The target was a CoA-binding protein from Myxococcia, possibly one domain of a longer chain. The binding site centered on a largely looped stretch bordered by helices, and the binder was an antibody Fv.

Target sequence: MGLAVAPETAETSRVELPSHVADLLGRTRRQGTIVAVLGASNDRSKFGNIIVRDLVRKGFSVRPINPHASEVCGLPCHPTLAAAGRIHIADFVVPPEVSRRIVSDLKGSEADVLWFQPGSFDAEVVALARTKVPLVVAGPCIMVEAE

Starting Fv: VH: EVQLVQSGAEVKKPGASVKVSCKASGYTFDDYKMYWVRQAPGQGLEWIGEIILEVDVINFNEKFKSRATLTVDTSTSTAYLELSSLRSEDTAVYYCARGVTEPYWGQGTLVTVSS VL: DIQMTQSPSSLSASVGDRVTITCKASQNVYSDLAWFQQKPGKAPKGLIYSASTLQSGVPSRFSGSGSGTDFTLTISSLQPEDFATYYCQQYRNKPWTFGQGTKVEIK

Computed backbone of the complex, before any changes:
């Protein structure tokens, strides 16, 4: 019940989200919902940029994560998830091997939800993530799910 | 070289409006948000609000929300702060600024509100 | 709104002294805290962001520490150019808020 996984190739399909995750994305809640974007970028062609812009436009409190930038889209950028503080949703926009390294180092208190964008996970990453937090979303695009 | 150049000092009467400009150069204007801070004589700093240029999101300190307008002209890379219904306590130096982790500030614009 | 309280409001020190300024937030701001220096008639200048990360070009005698609600700016050996007013600023929650300032004066 705390896991939503779509096939890695089914990224355009909507997936039924756990109720707490759906609540975090709700239009009246989202200004209080803190979303970290791991793999945030100032390159406008990359999903790490597109997702940051989209979530800010939709009213979320966005924390970009990139060890090589101090700001992304005018927002303060943090080098690691831990440095960003307490997060509701950690949205992974990095290759699976990077996701695995980050997840392996988590204590489990950093975020309520680990959310893996298409291309950011494999079965090993999802299995590891489930050992860290009760709420894992893998496959759906957060921009699609957060209308 | 990032530069923020603001318009000159203004003297206004209570009840009037003022519009301060901030012309940016040396970076891609749309990639960074612009924010405004004021400082009354001998006082500390007060955040007024921000405009996130990429997505046209504007956030205000509630204190100013009913009287302040933030706009931009992307063709001239210029940001504007307009403050209406001026009071004597609005006398301050008004700064535009870009960024927190690598901040660049304009030189400041003194706005004096007196009868 | 998150209130930022600096201590002391002012201090007098001699060149070479170690100077410590504290900043207390009314709520947890994690490490989303910056320090600024301001000289009379000038715009503020950034010194530190993320509580402890030194801005490019800022001398290594400046350092920042702390997290959560309690933060410290330290000048390890005060220089003549360091006589100024110092402000902390939180950027965790909007509105962004500043401490009231700490004026560092020559003894």

The structures were modelled, and every gain, loss or neutral effect reported here was a computational estimate rather than a measurement. Numbering runs sequentially along each chain, not by an antibody scheme. Binder residues carry a VH or VL label, and unlabelled residues belong to the target.

## Step 1: VH E54M

VH E54M was predicted to improve affinity greatly over the starting design. In CDR-H2, VH Glu54 had rested against Arg44 and Arg53, forming a salt bridge with Arg44. Methionine gave up the bridge but kept both packing contacts, reached Cys73 and added a backbone hydrogen bond to Arg57. A flexible, nonpolar chain apparently suited this spot better than a charge. The variant became the current lead.

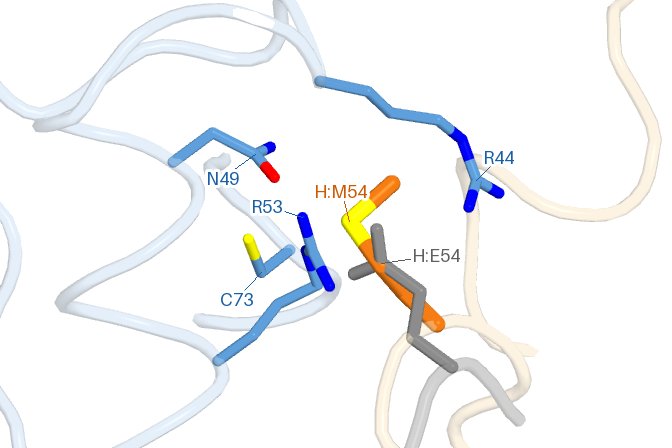
VH E54M near Arg44, Arg53 and Cys73, with the old side chain gray, the new one orange and target residues blue. The close-ups each come from a single predicted structure, whose polar contacts are dashed; the text counts only contacts that most of the models share.

## Step 2: VH Y32V

With VH Y32V, engagement was expected to be severely impaired. VH Tyr32 in CDR-H1 had only grazed Glu71, yet the valine variant could not be placed reliably on the target. So light a contact did not explain the loss; the ring may have supported the loop's shape.

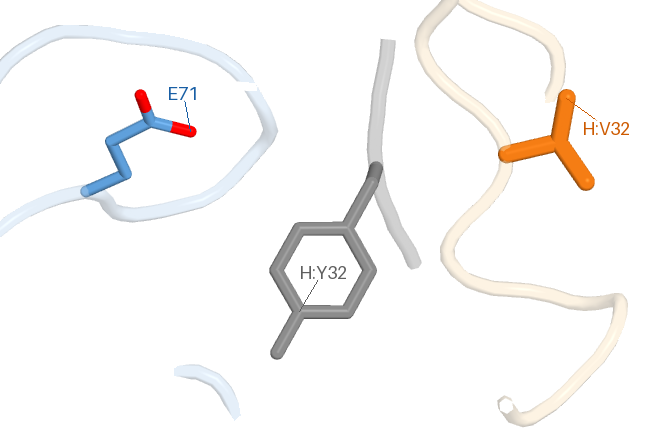
VH Y32V beside Glu71, with the variant laid onto the earlier design's pose.

## Step 3: VH T101I

Grafting VH T101I onto the current lead loosened its predicted grip. VH Thr101 in CDR-H3 had hydrogen-bonded to Ser70 and Glu71. Isoleucine lay against both and against Pro76 but made none of those bonds, and VL Tyr49 lost touch with Ser70. Extra nonpolar contact seemed a poor trade for the hydroxyl.

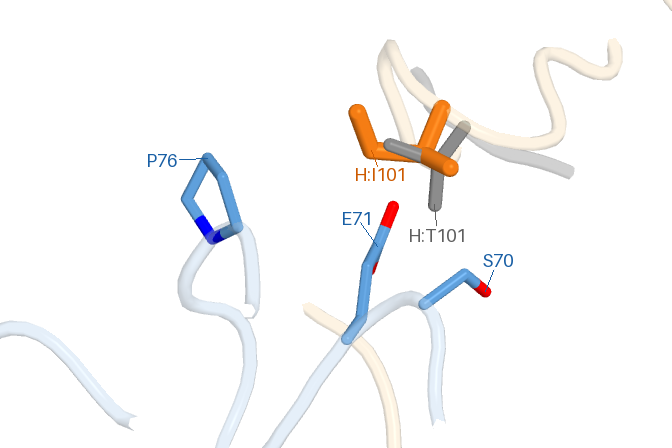
VH T101I with Ser70, Glu71 and Pro76.

## Step 4: VH D31Y/VL W96H

The VH D31Y/VL W96H mutant was expected to bind more tightly than the current lead. In CDR-H1, VH Asp31 had paired with Arg44; tyrosine instead leaned on Asn42 and formed a backbone-to-backbone hydrogen bond with Gly74. VH Asp30 took over the salt bridge, VH Tyr32 settled against Glu71 and VH Glu102 bonded to Ser70, although two backbone bonds to Arg57 disappeared. VL position 96 in CDR-L3 had no steady target contact before or after, but an indirect contribution remained possible. Both changes were carried forward.

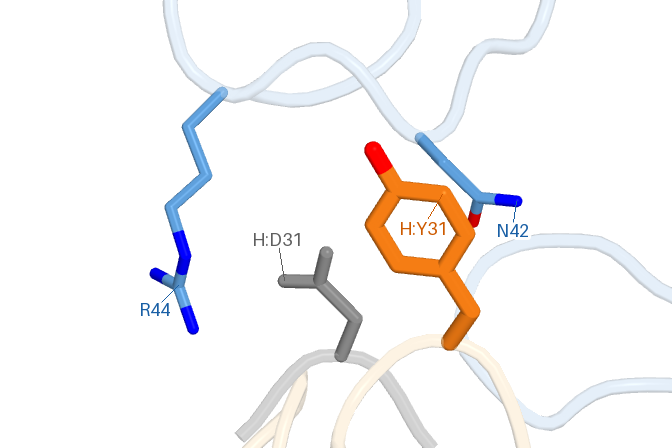
VH D31Y with Asn42 and Arg44.

## Step 5: VH Y32G/V55L

VH Y32G/V55L was computed to reduce affinity. In CDR-H2, leucine kept the contacts of VH Val55 with Arg53 and Val56 and added Cys73 and Leu75. Glycine, however, no longer touched Glu71, and the Arg44 salt bridge and backbone bonds to Gly74 and Glu71 were lost. Removing the ring may have unsettled CDR-H1, though the two effects could not be separated.

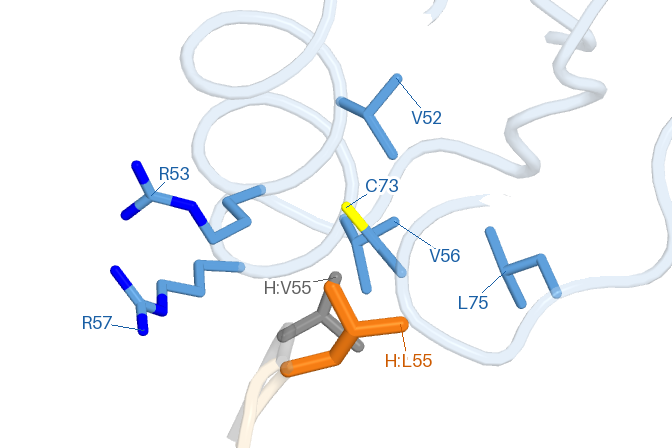
VH V55L among Arg53, Val56, Cys73 and Leu75.

## Step 6: VL R92K

VL R92K weakened predicted affinity. In CDR-L3, arginine and lysine alike placed a positive charge near Arg63, so the swap did not relieve that possible repulsion. The contacts offered no clear reason for the decline.

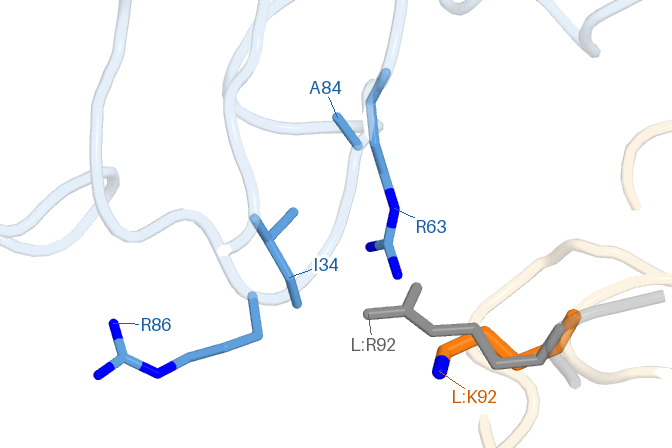
VL R92K near Arg63, Ala84 and Arg86.

## Step 7: VH Y31A/V55Y

When the binder took on VH Y31A/V55Y, its modelled engagement deteriorated sharply. VH Tyr31 had engaged Asn42 and Gly74, and VH Val55 had sat against Arg53 and Val56, but the variant yielded no trustworthy arrangement. Losing one ring, crowding the target's helix with another, or both could have been responsible.

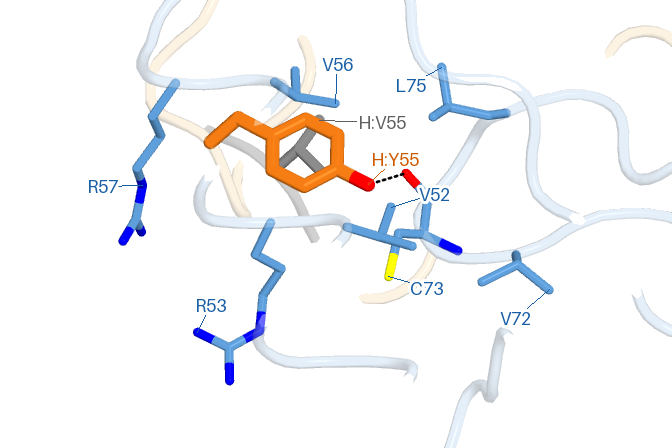
VH V55Y with Arg53, Val56, Cys73 and Leu75.

## Step 8: VH Y31N/V57W

Adding VH Y31N/V57W greatly loosened the predicted hold. Asparagine only brushed Arg44 and Gly74, losing tyrosine's packing and backbone bond. In CDR-H2, VH Val57 had scarcely reached Val56, whereas tryptophan covered Val56, Arg57 and Gly59. That broader contact did not rescue the pair, consistent with a useful role for VH Tyr31.

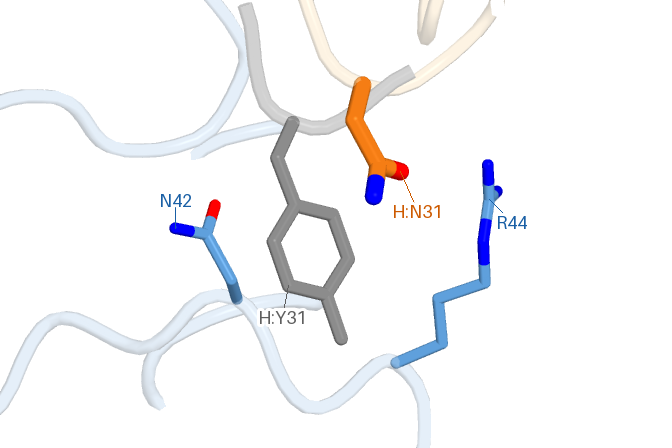
VH Y31N with Asn42 and Arg44.

## Step 9: VH E102S/VL Y91V

The VH E102S/VL Y91V mutant was predicted to bind less tightly than the current lead. In CDR-H3, VH Glu102 had touched and hydrogen-bonded to Ser70, while serine merely skimmed Glu71. In CDR-L3, valine lost the contact of VL Tyr91 with Pro76. Both replacements were probably too short to reach the old partners, and new packing by VH Val100 did not compensate.

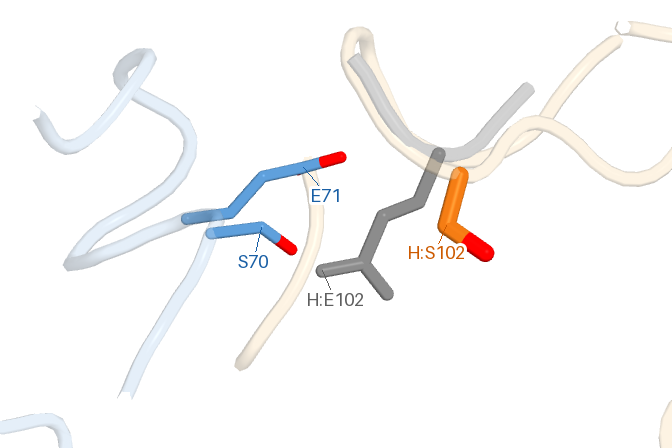
VH E102S with Ser70 and Glu71.

## Step 10: VL Y91E

VL Y91E was classed as strongly affinity-reducing in the calculations. Like valine, glutamate failed to hold Pro76, and the bond from VH Glu102 to Ser70 also vanished. Aromatic rings stack well against proline, and a carboxylate was presumably ill suited to that nonpolar surface.

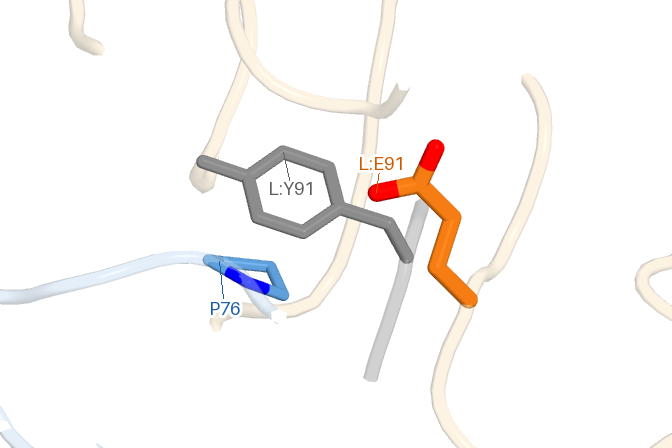
VL Y91E beside Pro76.

## Step 11: VH Y32L/E102L

VH Y32L/E102L was estimated to weaken affinity substantially. VH Leu32 did not keep tyrosine's contact with Glu71, and VH Leu102 rested on Glu71 instead of bonding to Ser70. VH Tyr31 also lost Asn42 and Gly74. Hydrophobicity alone appeared to replace neither the ring nor the hydrogen-bond acceptor.

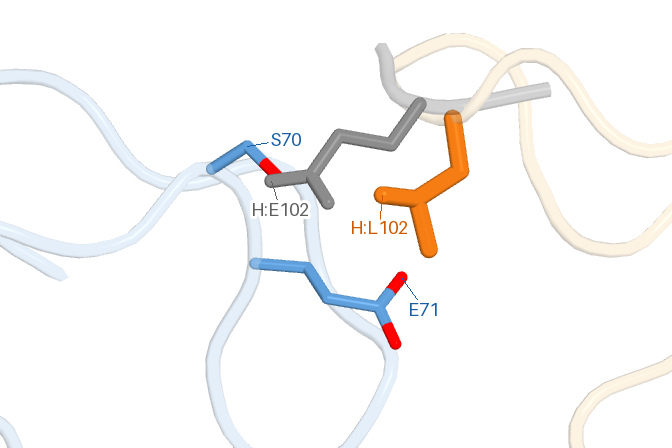
VH E102L with Ser70 and Glu71.

## Step 12: VH K33S/V100T

With VH K33S/V100T, engagement was predicted to be enhanced. In CDR-H1, VH Lys33 had lain against Gly74; serine instead bonded to Glu71 through both backbone and side chain. In CDR-H3, threonine retained the backbone bond of VH Val100 to Glu71 and added packing on Pro76. The compact residues plausibly fitted the target loop more closely, though neither was tested alone. This variant became the current lead.

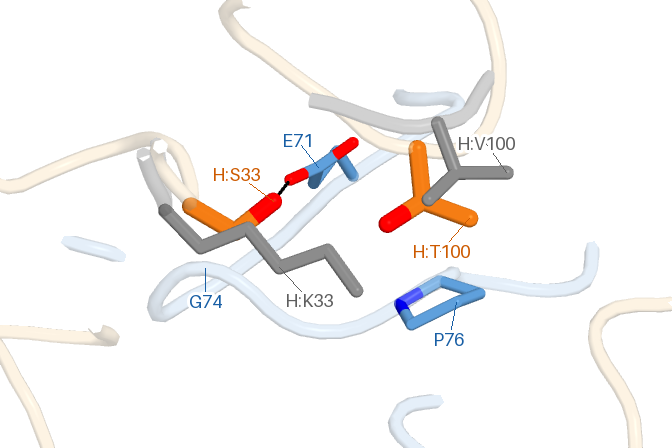
VH K33S/V100T with Glu71, Gly74 and Pro76.

## Step 13: VH D30E/S33A

Introducing VH D30E/S33A left the predicted grip essentially unchanged. Glutamate preserved the salt bridge from CDR-H1 to Arg44, and alanine kept the backbone bond to Glu71 while losing the side-chain one. Small size at VH position 33 may therefore have mattered more than the hydroxyl. The current lead was retained.

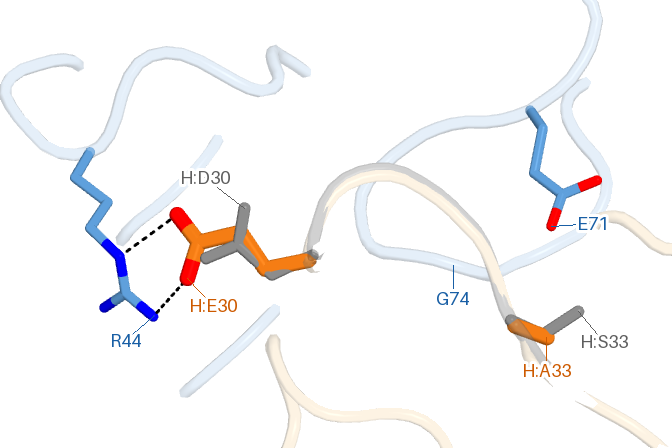
VH D30E/S33A with Arg44, Glu71 and Gly74.

## Step 14: VH Y32Q/S33K

The VH Y32Q/S33K mutant was expected to bind far less tightly than the current lead. Glutamine lost tyrosine's contact with Glu71, and the restored lysine made neither of serine's bonds, only grazing Gly74. VH Tyr31 and VH Ile52 also lost their contacts with Gly74. Earlier leads had tolerated this lysine, which cast suspicion on the missing ring without isolating it.

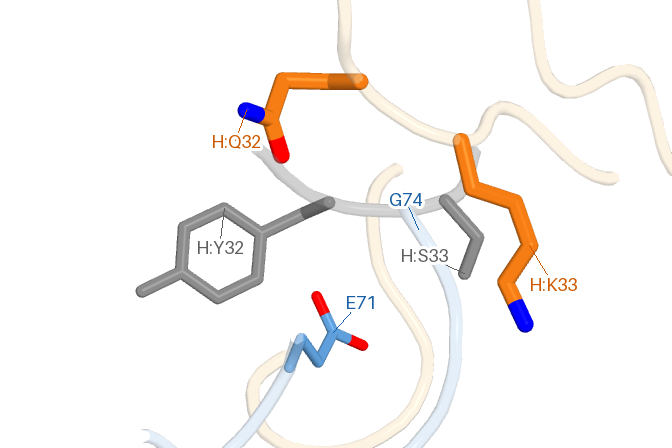
VH Y32Q/S33K with Glu71 and Gly74.

## Step 15: VH I52T

VH I52T was modelled as affinity-reducing. Both residues at this CDR-H2 position sat against Gly74, so the contacts did not account for the difference. The larger, nonpolar isoleucine may simply have covered the exposed glycine backbone better.

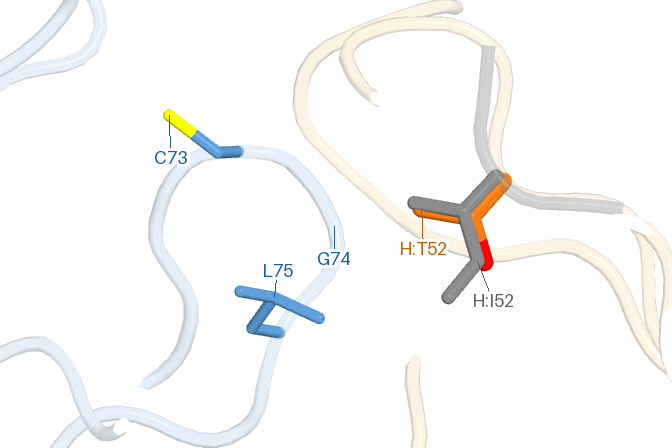
VH I52T with Cys73, Gly74 and Leu75.

## Step 16: VH T101I/VL D32Y

VH T101I/VL D32Y weakened predicted affinity markedly. In CDR-L1, tyrosine kept the hydrogen bond of VL Asp32 to His78 and added packing and bonds at Arg63 and Ala84. Isoleucine kept a backbone bond to Glu71 but lost threonine's other bonds to Ser70 and Glu71, while VH Ser33 and VH Glu102 lost theirs too. As in step 3, the hydroxyl seemed important, though tyrosine's own effect remained unknown.

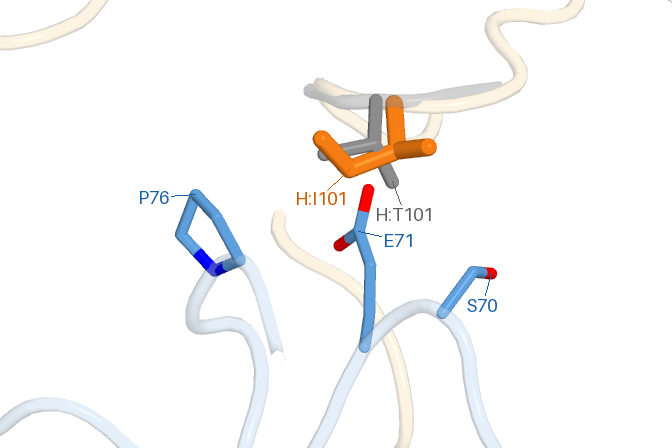
VH T101I with Ser70, Glu71 and Pro76.

## What the target wants

The best design came from step 12 and carried VH D31Y/K33S/E54M/V100T with VL W96H. It had a confidently modelled interface and was predicted to bind far better than the starting Fv.

Final Fv: VH: EVQLVQSGAEVKKPGASVKVSCKASGYTFDYYSMYWVRQAPGQGLEWIGEIILMVDVINFNEKFKSRATLTVDTSTSTAYLELSSLRSEDTAVYYCARGTTEPYWGQGTLVTVSS VL: DIQMTQSPSSLSASVGDRVTITCKASQNVYSDLAWFQQKPGKAPKGLIYSASTLQSGVPSRFSGSGSGTDFTLTISSLQPEDFATYYCQQYRNKPHTFGQGTKVEIK

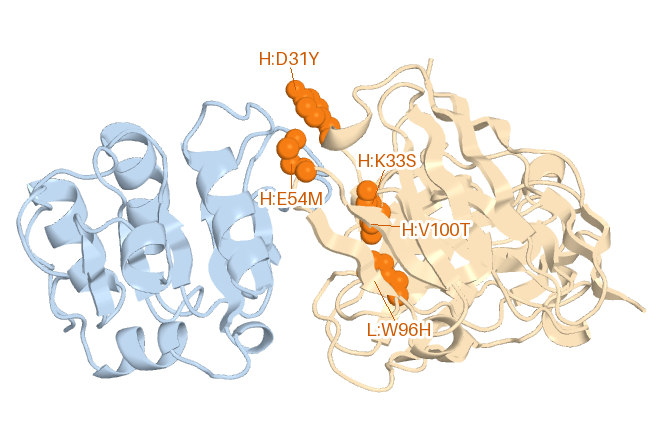
The whole final complex, with the target pale blue, the binder pale orange and side chains that differ from the start as orange spheres.

The predictions favored a hydrogen-bond network around Ser70 and Glu71, built from a small residue at VH 33, threonines at VH 100 and 101, and glutamate at VH 102. Around it they favored tyrosines at VH 31 against Asn42, VH 32 against Glu71 and VL 91 against Pro76. Nonpolar packing came from VH Met54 by Arg44, Arg53 and Cys73, and from VH Ile52 over Gly74. Either acid at VH 30 could pair with Arg44, and arginine was preferred to lysine at VL 92.

The predictions argued against removing those tyrosines, placing a charge against Pro76, or trading the Ser70 and Glu71 hydrogen bonds for hydrophobic bulk. Larger residues at VH 55, VH 57 and VL 32 appeared only in losing pairs, so their individual value remained unsettled.